The target is a Trm112 family protein from a Planctomycetales bacterium.

Target sequence: MVNIADELLLRLQCPVTRQPLLNAKPHVLDRANDLINERKLTNRSGETVEDGLEHGLIDQAGLWLYAIRDGIVCLLADEAIALNHIGIQQDEAKE

Starting antibody Fv, numbered sequentially along each chain: VH: EVQLVESGGGLVQPGGSLRLSCAASGFTSSNGGMHWVRQAPGKGLEWVAYINIFLGYIYYADSVKGRFTISADTSKNTAYLQMNSLRAEDTAVYYCARFAYTSESAFLAYWGQGTLVTVSS VL: DIQMTQSPSSLSASVGDRVTITCRASQSISNYLAWYQQKPGKAPKLLIYSADTLQSGVPSRFSGSRSGTDFTLTISSLQPEDFATYYCQQNFLLRLTFGQGTKVEIK

In silico complex, binder last:
């Protein structure tokens, strides 16, 4: 797998949190792809994610995952995958 | 109900080592990000290290990189800070702190009481 | 790294005074700014997150505001329990940074 260079990441922002992005680690992608293969993963818009992730980007806060497919980064809020949905549980703060 | 408790501080000579522990209880998840923050006597707060074991991210302040190692044991809900090659300027109270999250941010809402590390001949 | 420049370093005030503390970020950090109160021998206590959102249990005399990269903590009417040191902190990056602190002392 080819990670996005750190210098390029500095120019990207999470469309939900507006923070810089990090490369997702392989085990996170593996979990996401397992759920995709079972057609059990939905994005922020509620749509079923149908295609596997070759790579991915995660926001600094660790809330959202964005797919990279065929070398193309899709940074759309509606297509973000909640990390809670991959089995990553986080303590919630009251808003 | 939510609690972070640091332990492992003490007096050590320059060049020595210590391992700090941060035991967490009352949290609904063990996957949240954990930070170490230190404060030298009479000085301000300085961030030291971050770990998120599930996501696989570890970061260090430049002042400790190569000397300190952060780790976590999720089965014990405990984070650790292994401090090697200690220097006088590492003398501080060491706090562990944990993120709380909203849908759009993370911030340090939970802090332990701190543990004192003194590096002195 | 993002530098947080906090001012003043200290101030003296009387109970009932309006107190204002400022913090400037060296780059845009959006609203990813928190304020902490710390009393001697105690851990920092979160007062405000997201620049202007009051943490649960924090008195309403505390408020935060943002104008660009400038952030302000205001205590509308200082109480005896508010004499403490205050820190701003950016959480835009995981490599967190703090302001140097502002000590609020009794006049």
């Amino acid at each position: 797998m080819v990670n996005i260079a750190d210098e390029l990441l500095l120019r990207l922002q999470c469309p939900v949190t507006r923070q810089p992005l990090l490369n997702a680690k392989p085990h996170v992608l593996d979990r996401a792809n397992d759920l995709i293969n079972e057609r059990k993963l939905t994005n922020r818009s509620g749509e079923t994610v149908e295609d596997g992730l070759e790579h991915g980007l995660i926001d600094q806060a660790g809330l959202w995952l964005y797919a990279i497919r065929d070398g193309i980064v899709c940074l759309l809020a509606d297509e973000a995958i909640a990390l809670n949905h991959i089995g990553i549980q986080q303590d919630e703060a009251k808003e | 109900e939510v609690q972070l408790v640091e332990s492992g501080g003490g007096l050590v000579q320059p060049g020595g080592s210590l391992r700090l522990s941060c035991a967490a209880s009352g949290f609904t998840s063990s996957n949240g990000g954990m930070h170490w923050v230190r404060q030298a006597p009479g000085k301000g707060l300085e961030w030291v290290a971050y770990i998120n074991i599930f996501l696989g991210y570890i970061y260090y302040a430049d002042s400790v990189k190569g000397r300190f190692t952060i780790s976590a044991d999720t089965s014990k809900n405990t984070a650790y800070l292994q401090m090697n090659s200690l220097r006088a300027e590492d003398t501080a109270v060491y706090y562990c702190a944990r993120f709380a999250y909203t849908s759009e941010s993370a911030f340090l809402a939970y802090w332990g009481q701190g543990t004192l590390v003194t590096v002195s001949s | 790294d993002i530098q947080m420049t906090q001012s003043p370093s200290s101030l003296s005030a009387s109970v009932g005074d309006r107190v204002t503390i400022t913090c400037r970020a060296s780059q845009s950090i959006s609203n990813y700014l928190a304020w902490y109160q710390q009393k001697p021998g105690k851990a920092p206590k979160l007062l405000i997150y997201s620049a202007d959102t009051l943490q649960s249990g924090v008195p309403s005399r505390f408020s935060g505001s943002r104008s660009g990269t400038d952030f302000t903590l205001t205590i509308s009417s200082l109480q005896p329990e508010d004499f403490a040191t205050y820190y701003c902190q950016q959480n835009f990056l995981l490599r967190l940074t703090f302001g140097q602190g502002t000590k609020v002392e009794i006049k």

All structures and binding changes described here are computational predictions, not experimental observations.

The first candidate changes heavy-chain threonine 102 to leucine and light-chain phenylalanine 92 to leucine. Thr102 only grazes the target, while Phe92 lies against target Gln19 and Pro20 and forms a backbone hydrogen bond to Gln19. Predicted affinity after these changes is greatly reduced. The antibody shifts, Leu92 meets target Thr17 instead, and heavy-chain Thr28 and Ser29 each lose a hydrogen bond. The aromatic ring may help seat the antibody, though either change could be responsible. The starting design remains the baseline.

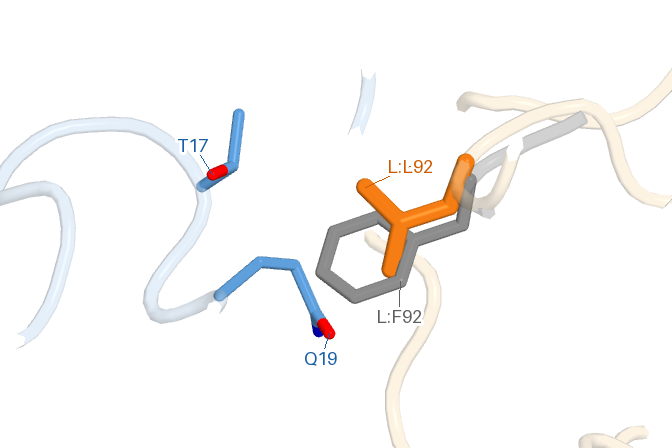
Light-chain phenylalanine 92 to leucine near target Thr17 and Gln19, with the old binder laid onto the new pose (old side chain gray, new orange, target blue). Each close-up shows one of several predicted models, with close polar atoms joined by dashes; a bond that most other predictions lack is treated as absent in the text.

The next candidate changes heavy-chain serine 103 to lysine and serine 105 to leucine. The Ser103 backbone hydrogen-bonds to target Trp64, and Ser105 brushes target Ala61 and Leu63. Under this pair, modelled affinity goes down. Lys103 keeps the backbone bond and Leu105 adds no real packing, while the salt bridge from heavy-chain Arg98 to target Asp91 disappears. The extra bulk may disturb the loop without offering anything in return.

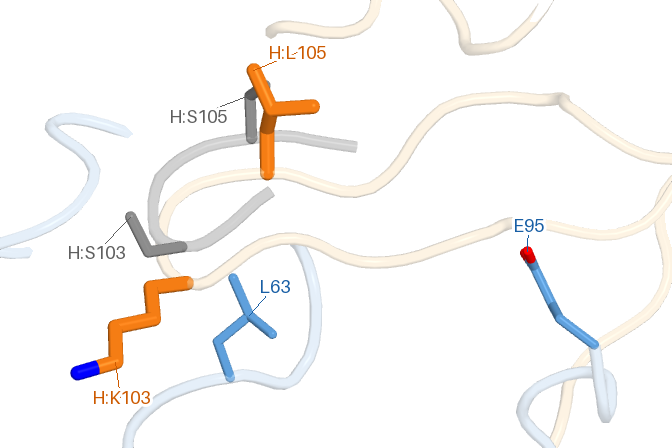
Heavy-chain serine 103 to lysine and serine 105 to leucine, with target Leu63 and Glu95.

Heavy-chain leucine 55 to phenylalanine is tried with heavy-chain phenylalanine 107 to aspartate. Leu55 rests on target Gly62 and Leu83, and Phe107 on target Ala93. The combination severely compromises predicted affinity. The antibody can no longer be placed reliably, so its new contacts are unknown. Crowding at position 55 and a charge on a nonpolar contact at 107 are both plausible causes.

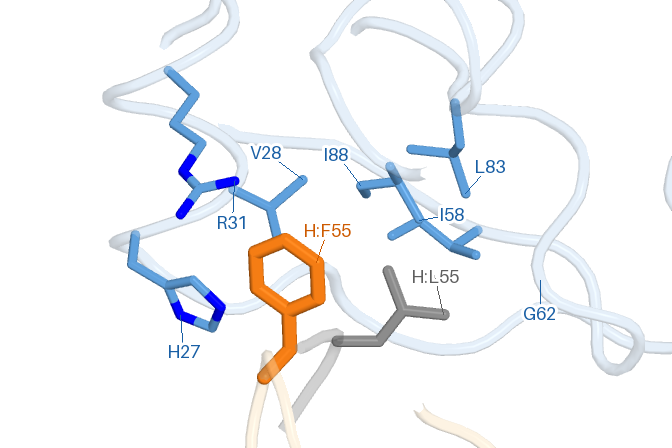
Heavy-chain leucine 55 to phenylalanine, laid onto the baseline pose near target Val28, Gly62, Leu83 and Ile88.

Another candidate changes heavy-chain serine 29 to histidine and leucine 55 to asparagine. Ser29 hydrogen-bonds to target Asp91 and the backbone of target Gln89, while Leu55 contacts target Gly62 and Leu83. Computed affinity afterward is far lower, and no dependable binding arrangement emerges. Histidine may be too large for serine's place, or asparagine too polar for leucine's.

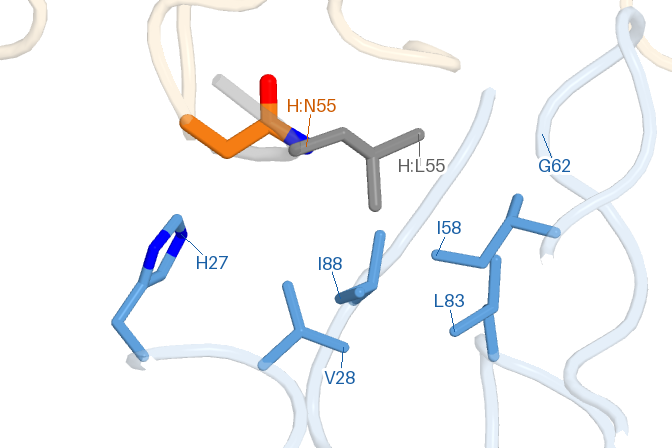
Heavy-chain leucine 55 to asparagine, laid onto the baseline pose near target Ile58, Gly62 and Leu83.

Next come heavy-chain glycine 32 to serine and light-chain serine 30 to phenylalanine. Gly32 scarcely reaches target Gln89, and Ser30 has no lasting target contact. With these changes, predicted affinity goes up. Ser32 forms two hydrogen bonds with target Asp91, one to its backbone, although heavy-chain Thr28 loses a bond to that residue. Phe30 settles against target Arg18, as does light-chain Phe92. Two nearly idle positions now make contacts, and either or both may supply the gain. This candidate becomes the baseline.

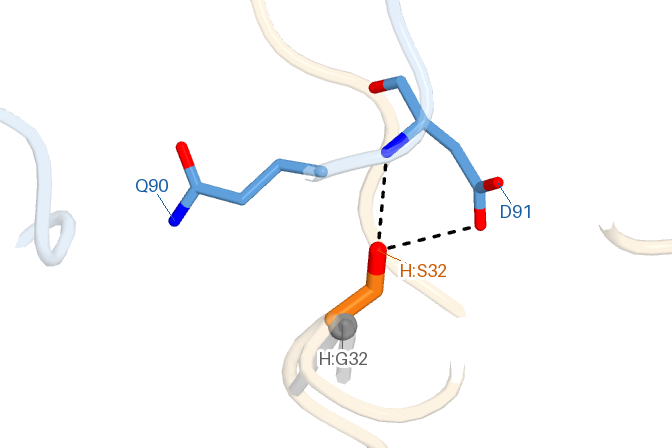
Heavy-chain glycine 32 to serine, with target Gln90 and Asp91.

The following candidate changes heavy-chain tyrosine 110 to tryptophan. Tyr110 lightly touches target Asp91 and Glu92. The change weakens modelled binding. Trp110 presses against target Asp91, Glu92 and Ala93, but light-chain Leu94 loses its backbone hydrogen bond to target Gln60. More contact need not help: covering acidic residues with a large, mostly nonpolar ring may cost them favorable interactions with water.

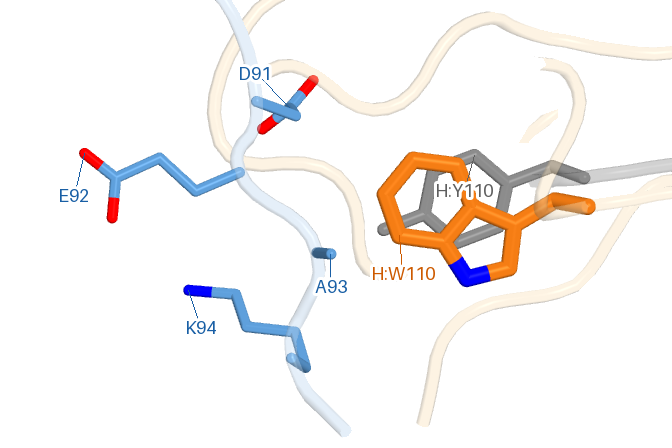
Heavy-chain tyrosine 110 to tryptophan, with target Asp91, Glu92, Ala93 and Lys94.

Consider now heavy-chain tyrosine 57 to asparagine. Tyr57 lies against target Leu22 and Lys25 and hydrogen-bonds to the backbone of target Asn23. Predicted affinity after the change is reduced. Asn57 makes only glancing contact with target Leu22 and Gln60, and heavy-chain Leu55 and Tyr101 also lose contacts. The position appears to need a large side chain to reach the target surface.

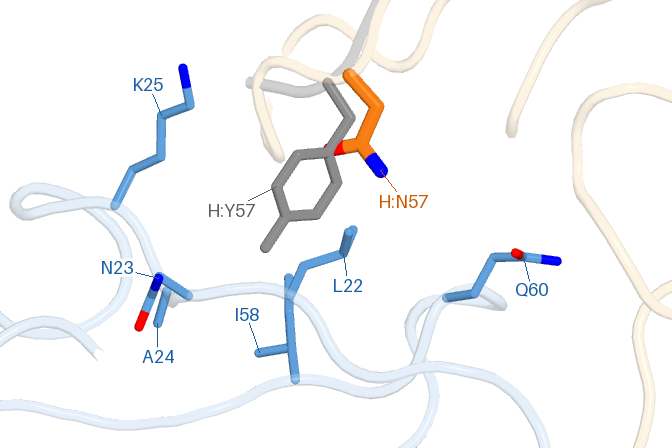
Heavy-chain tyrosine 57 to asparagine, with target Leu22, Asn23, Lys25 and Gln60.

Heavy-chain tyrosine 101 to aspartate is paired with light-chain asparagine 91 to aspartate. Tyr101 contacts target Leu63 and Gln90 and bonds backbone to backbone with target Asp91 and Ala93. The light-chain Asn91 backbone bonds to target Gln19. Under these changes, computed affinity falls. The light-chain bond survives, but heavy-chain Asp101 disengages, the pose shifts, and contacts with target Trp64, Leu83 and Ala93 are lost. This suggests that the tyrosine ring anchors its loop, although the two changes are not tested separately.

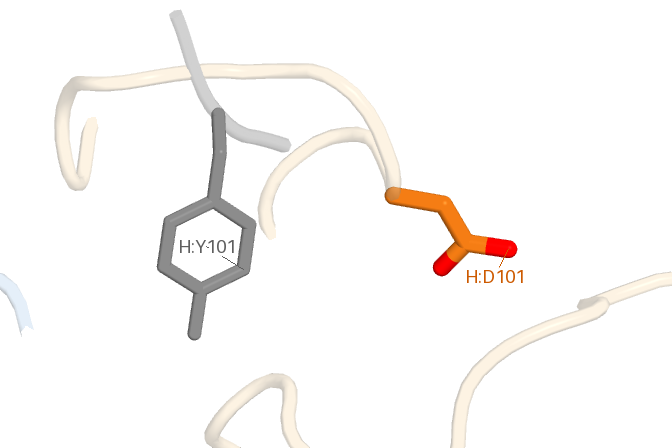
Heavy-chain tyrosine 101 to aspartate, with the old binder laid onto the new pose and no target residue close enough to draw.

The next candidate changes heavy-chain leucine 55 to arginine and serine 105 to threonine. Leu55 sits against target Gly62 and Leu83, while Ser105 just reaches target Leu63. The pair sharply compromises predicted affinity and leaves the binding pose uncertain. A long, charged arginine in largely nonpolar surroundings seems the likelier cause, but the threonine cannot be excluded.

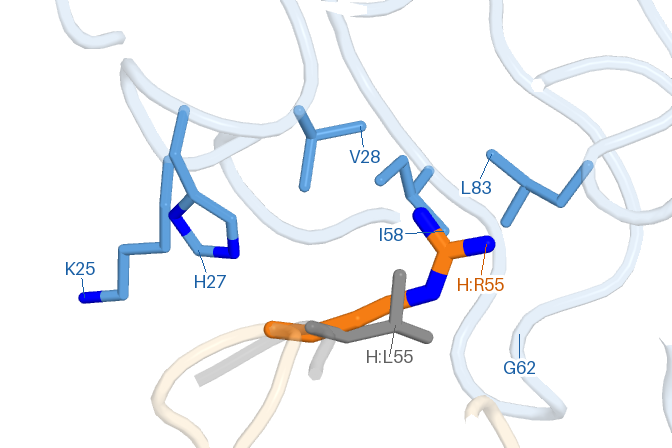
Heavy-chain leucine 55 to arginine, laid onto the baseline pose near target Lys25, Val28, Gly62 and Leu83.

Light-chain leucine 93 to arginine replaces a residue that rests on target Pro20. Expected affinity after this change is lower. Arg93 still meets the proline, and the only contact lost is between heavy-chain Leu55 and target Leu83. The contacts do not clearly explain the result, though a proline ring may prefer an uncharged neighbor.

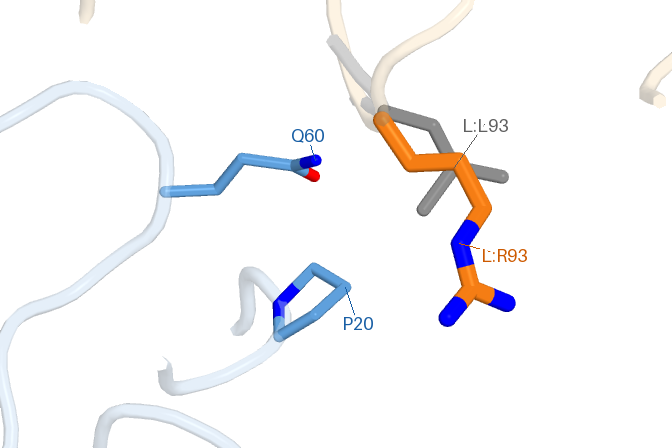
Light-chain leucine 93 to arginine, with target Pro20 and Gln60.

Another candidate changes light-chain tyrosine 32 to histidine. Tyr32 contacts target Thr17 and Gln19 and hydrogen-bonds to the Thr17 backbone. Under this change, predicted affinity rises. His32 makes the same interactions with a smaller, more polar ring, so the contacts leave the gain unexplained. The histidine is carried forward into the baseline.

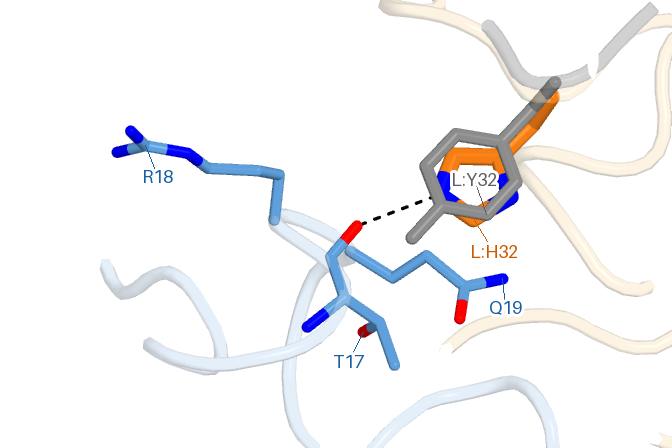
Light-chain tyrosine 32 to histidine, with target Thr17, Arg18 and Gln19.

Heavy-chain leucine 55 to proline is combined with heavy-chain phenylalanine 107 to methionine. In this baseline, Leu55 touches target Leu83 and Phe107 touches target Ala93. The changes greatly weaken modelled binding, and no trustworthy pose results. Proline may distort its loop, and flexible methionine may be a poor substitute for a flat ring.

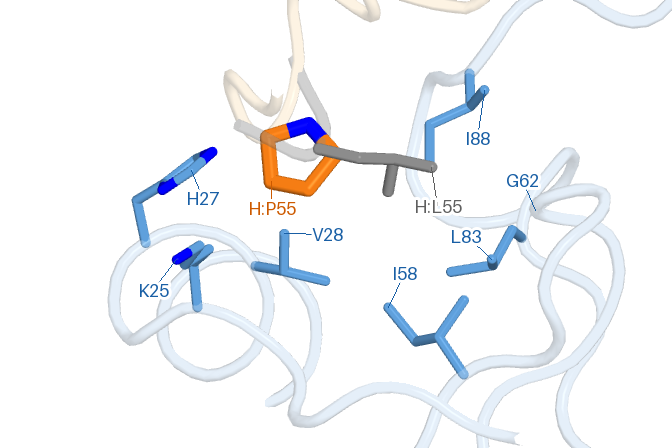
Heavy-chain leucine 55 to proline, laid onto the baseline pose near target Val28, Gly62, Leu83 and Ile88.

Next are heavy-chain glycine 56 to phenylalanine and phenylalanine 99 to isoleucine. Gly56 skims target Lys25 and His27, and Phe99 skims target Asp91. Predicted affinity after the pair is reduced. Phe56 now lies against both of its target neighbors, Ile99 remains marginal, and heavy-chain Leu55 parts from target Leu83. The cost may lie in strain at position 56 or in poorer packing within the antibody at 99; the contacts cannot decide.

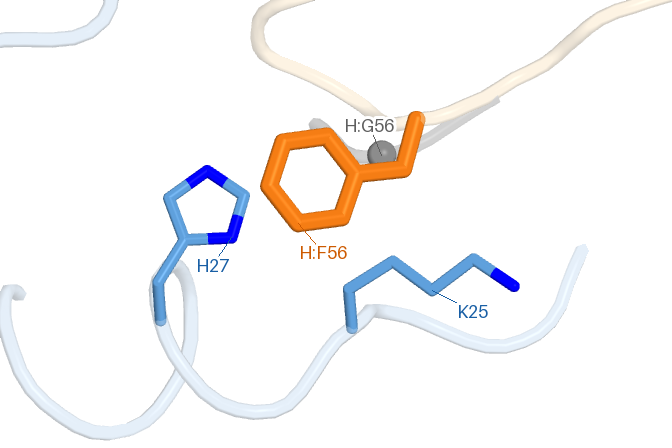
Heavy-chain glycine 56 to phenylalanine, with target Lys25 and His27.

Heavy-chain glycine 56 to aspartate alters the same light contact with target Lys25 and His27. Under this change, computed affinity holds about steady, and the baseline keeps its glycine. Asp56 leans on Lys25 without forming a salt bridge, while heavy-chain Leu55 again leaves target Leu83. The position apparently tolerates a small side chain, but placing opposite charges together does not guarantee a gain.

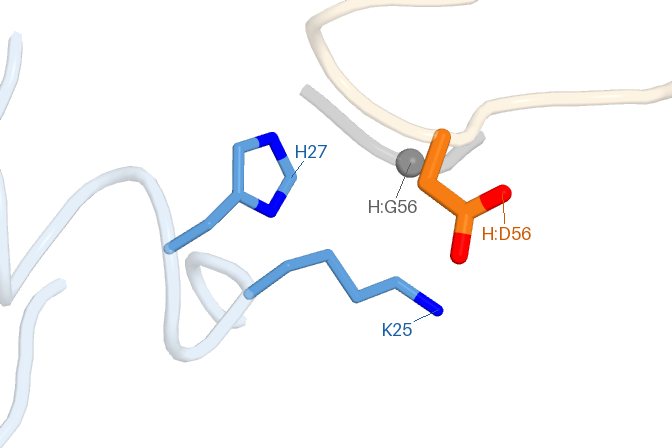
Heavy-chain glycine 56 to aspartate, with target Lys25 and His27.

The following candidate changes heavy-chain phenylalanine 54 to leucine. Phe54 nestles among target His27, Val28, Ile86 and Ile88, and its backbone hydrogen-bonds to His27. The change largely spares predicted affinity, and the baseline stays as it is. Leu54 keeps the backbone bond but loses the packing, which suggests that the ring contributes less than its contacts imply.

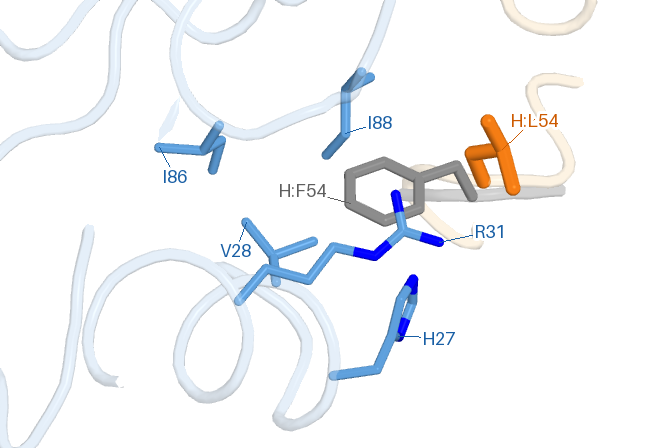
Heavy-chain phenylalanine 54 to leucine, with target His27, Val28, Arg31, Ile86 and Ile88.

Heavy-chain tyrosine 57 to tryptophan is tried with light-chain leucine 94 to asparagine. Tyr57 contacts target Leu22, Lys25 and the Asn23 backbone, while Leu94 rests on target Gln60 and bonds to it through its own backbone. Predicted affinity after these changes is improved. Trp57 gives up the Asn23 and Lys25 contacts and spreads across target Leu22, Ile58, Gln60 and Gly62. Asn94 keeps leucine's interactions and adds a hydrogen bond to the Gln60 backbone. Light-chain Leu93 also reaches Gln60, while heavy-chain Leu55 loses target Leu83, a contact that thus seems dispensable. The broader ring, the added bond or both may explain the gain, and both changes enter the baseline.

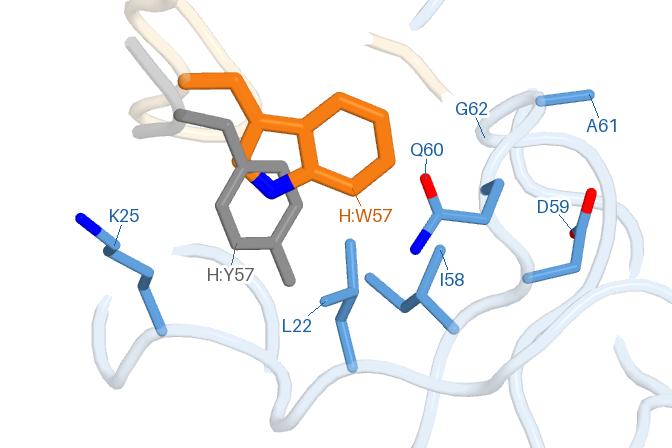
Heavy-chain tyrosine 57 to tryptophan, with target Leu22, Ile58, Gln60 and Gly62.

This candidate is the best overall and is predicted to bind far better than the starting antibody. It carries heavy-chain Ser32 and Trp57 together with light-chain Phe30, His32 and Asn94, and its interface is modelled with confidence.

Final sequence: VH: EVQLVESGGGLVQPGGSLRLSCAASGFTSSNSGMHWVRQAPGKGLEWVAYINIFLGWIYYADSVKGRFTISADTSKNTAYLQMNSLRAEDTAVYYCARFAYTSESAFLAYWGQGTLVTVSS VL: DIQMTQSPSSLSASVGDRVTITCRASQSIFNHLAWYQQKPGKAPKLLIYSADTLQSGVPSRFSGSRSGTDFTLTISSLQPEDFATYYCQQNFLNRLTFGQGTKVEIK

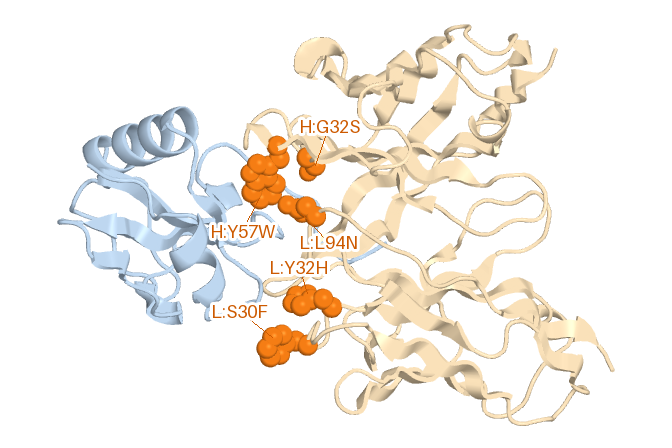
The whole final complex, with the target pale blue, the binder pale orange and the side chains that differ from the start as orange spheres.

The predictions favor a binder that combines aromatic packing with hydrogen bonds, many involving backbone atoms. On the heavy chain, they favor a large aromatic at 57 against target Leu22 and Ile58, Tyr101 against target Leu63 and Gln90, and Phe107 against target Ala93. Polar support comes from heavy-chain Ser29 at target Gln89, Arg98 at target Asp91 and the Ser103 backbone at target Trp64. Heavy-chain Ser32 belongs to a favorable pair, although its bonds to Asp91 are not evident in the final complex. Heavy-chain Leu55, which ends up against target Ile88, is best retained: every candidate replacing it fares far worse, though always alongside a second change. Heavy-chain positions 54 and 56 are more forgiving, accepting leucine and aspartate respectively.

On the light chain, the predictions favor rings at 30, 32 and 92 along target Thr17 to Pro20, with histidine preferred to tyrosine at 32. They also favor leucine at 93 beside target Pro20 and, in company with heavy-chain Trp57, a hydrogen-bonding asparagine at 94 beside target Gln60. They argue against charges at the nonpolar contacts, a small polar residue at heavy-chain 57, and added bulk at heavy-chain 110 or at 103 and 105 together.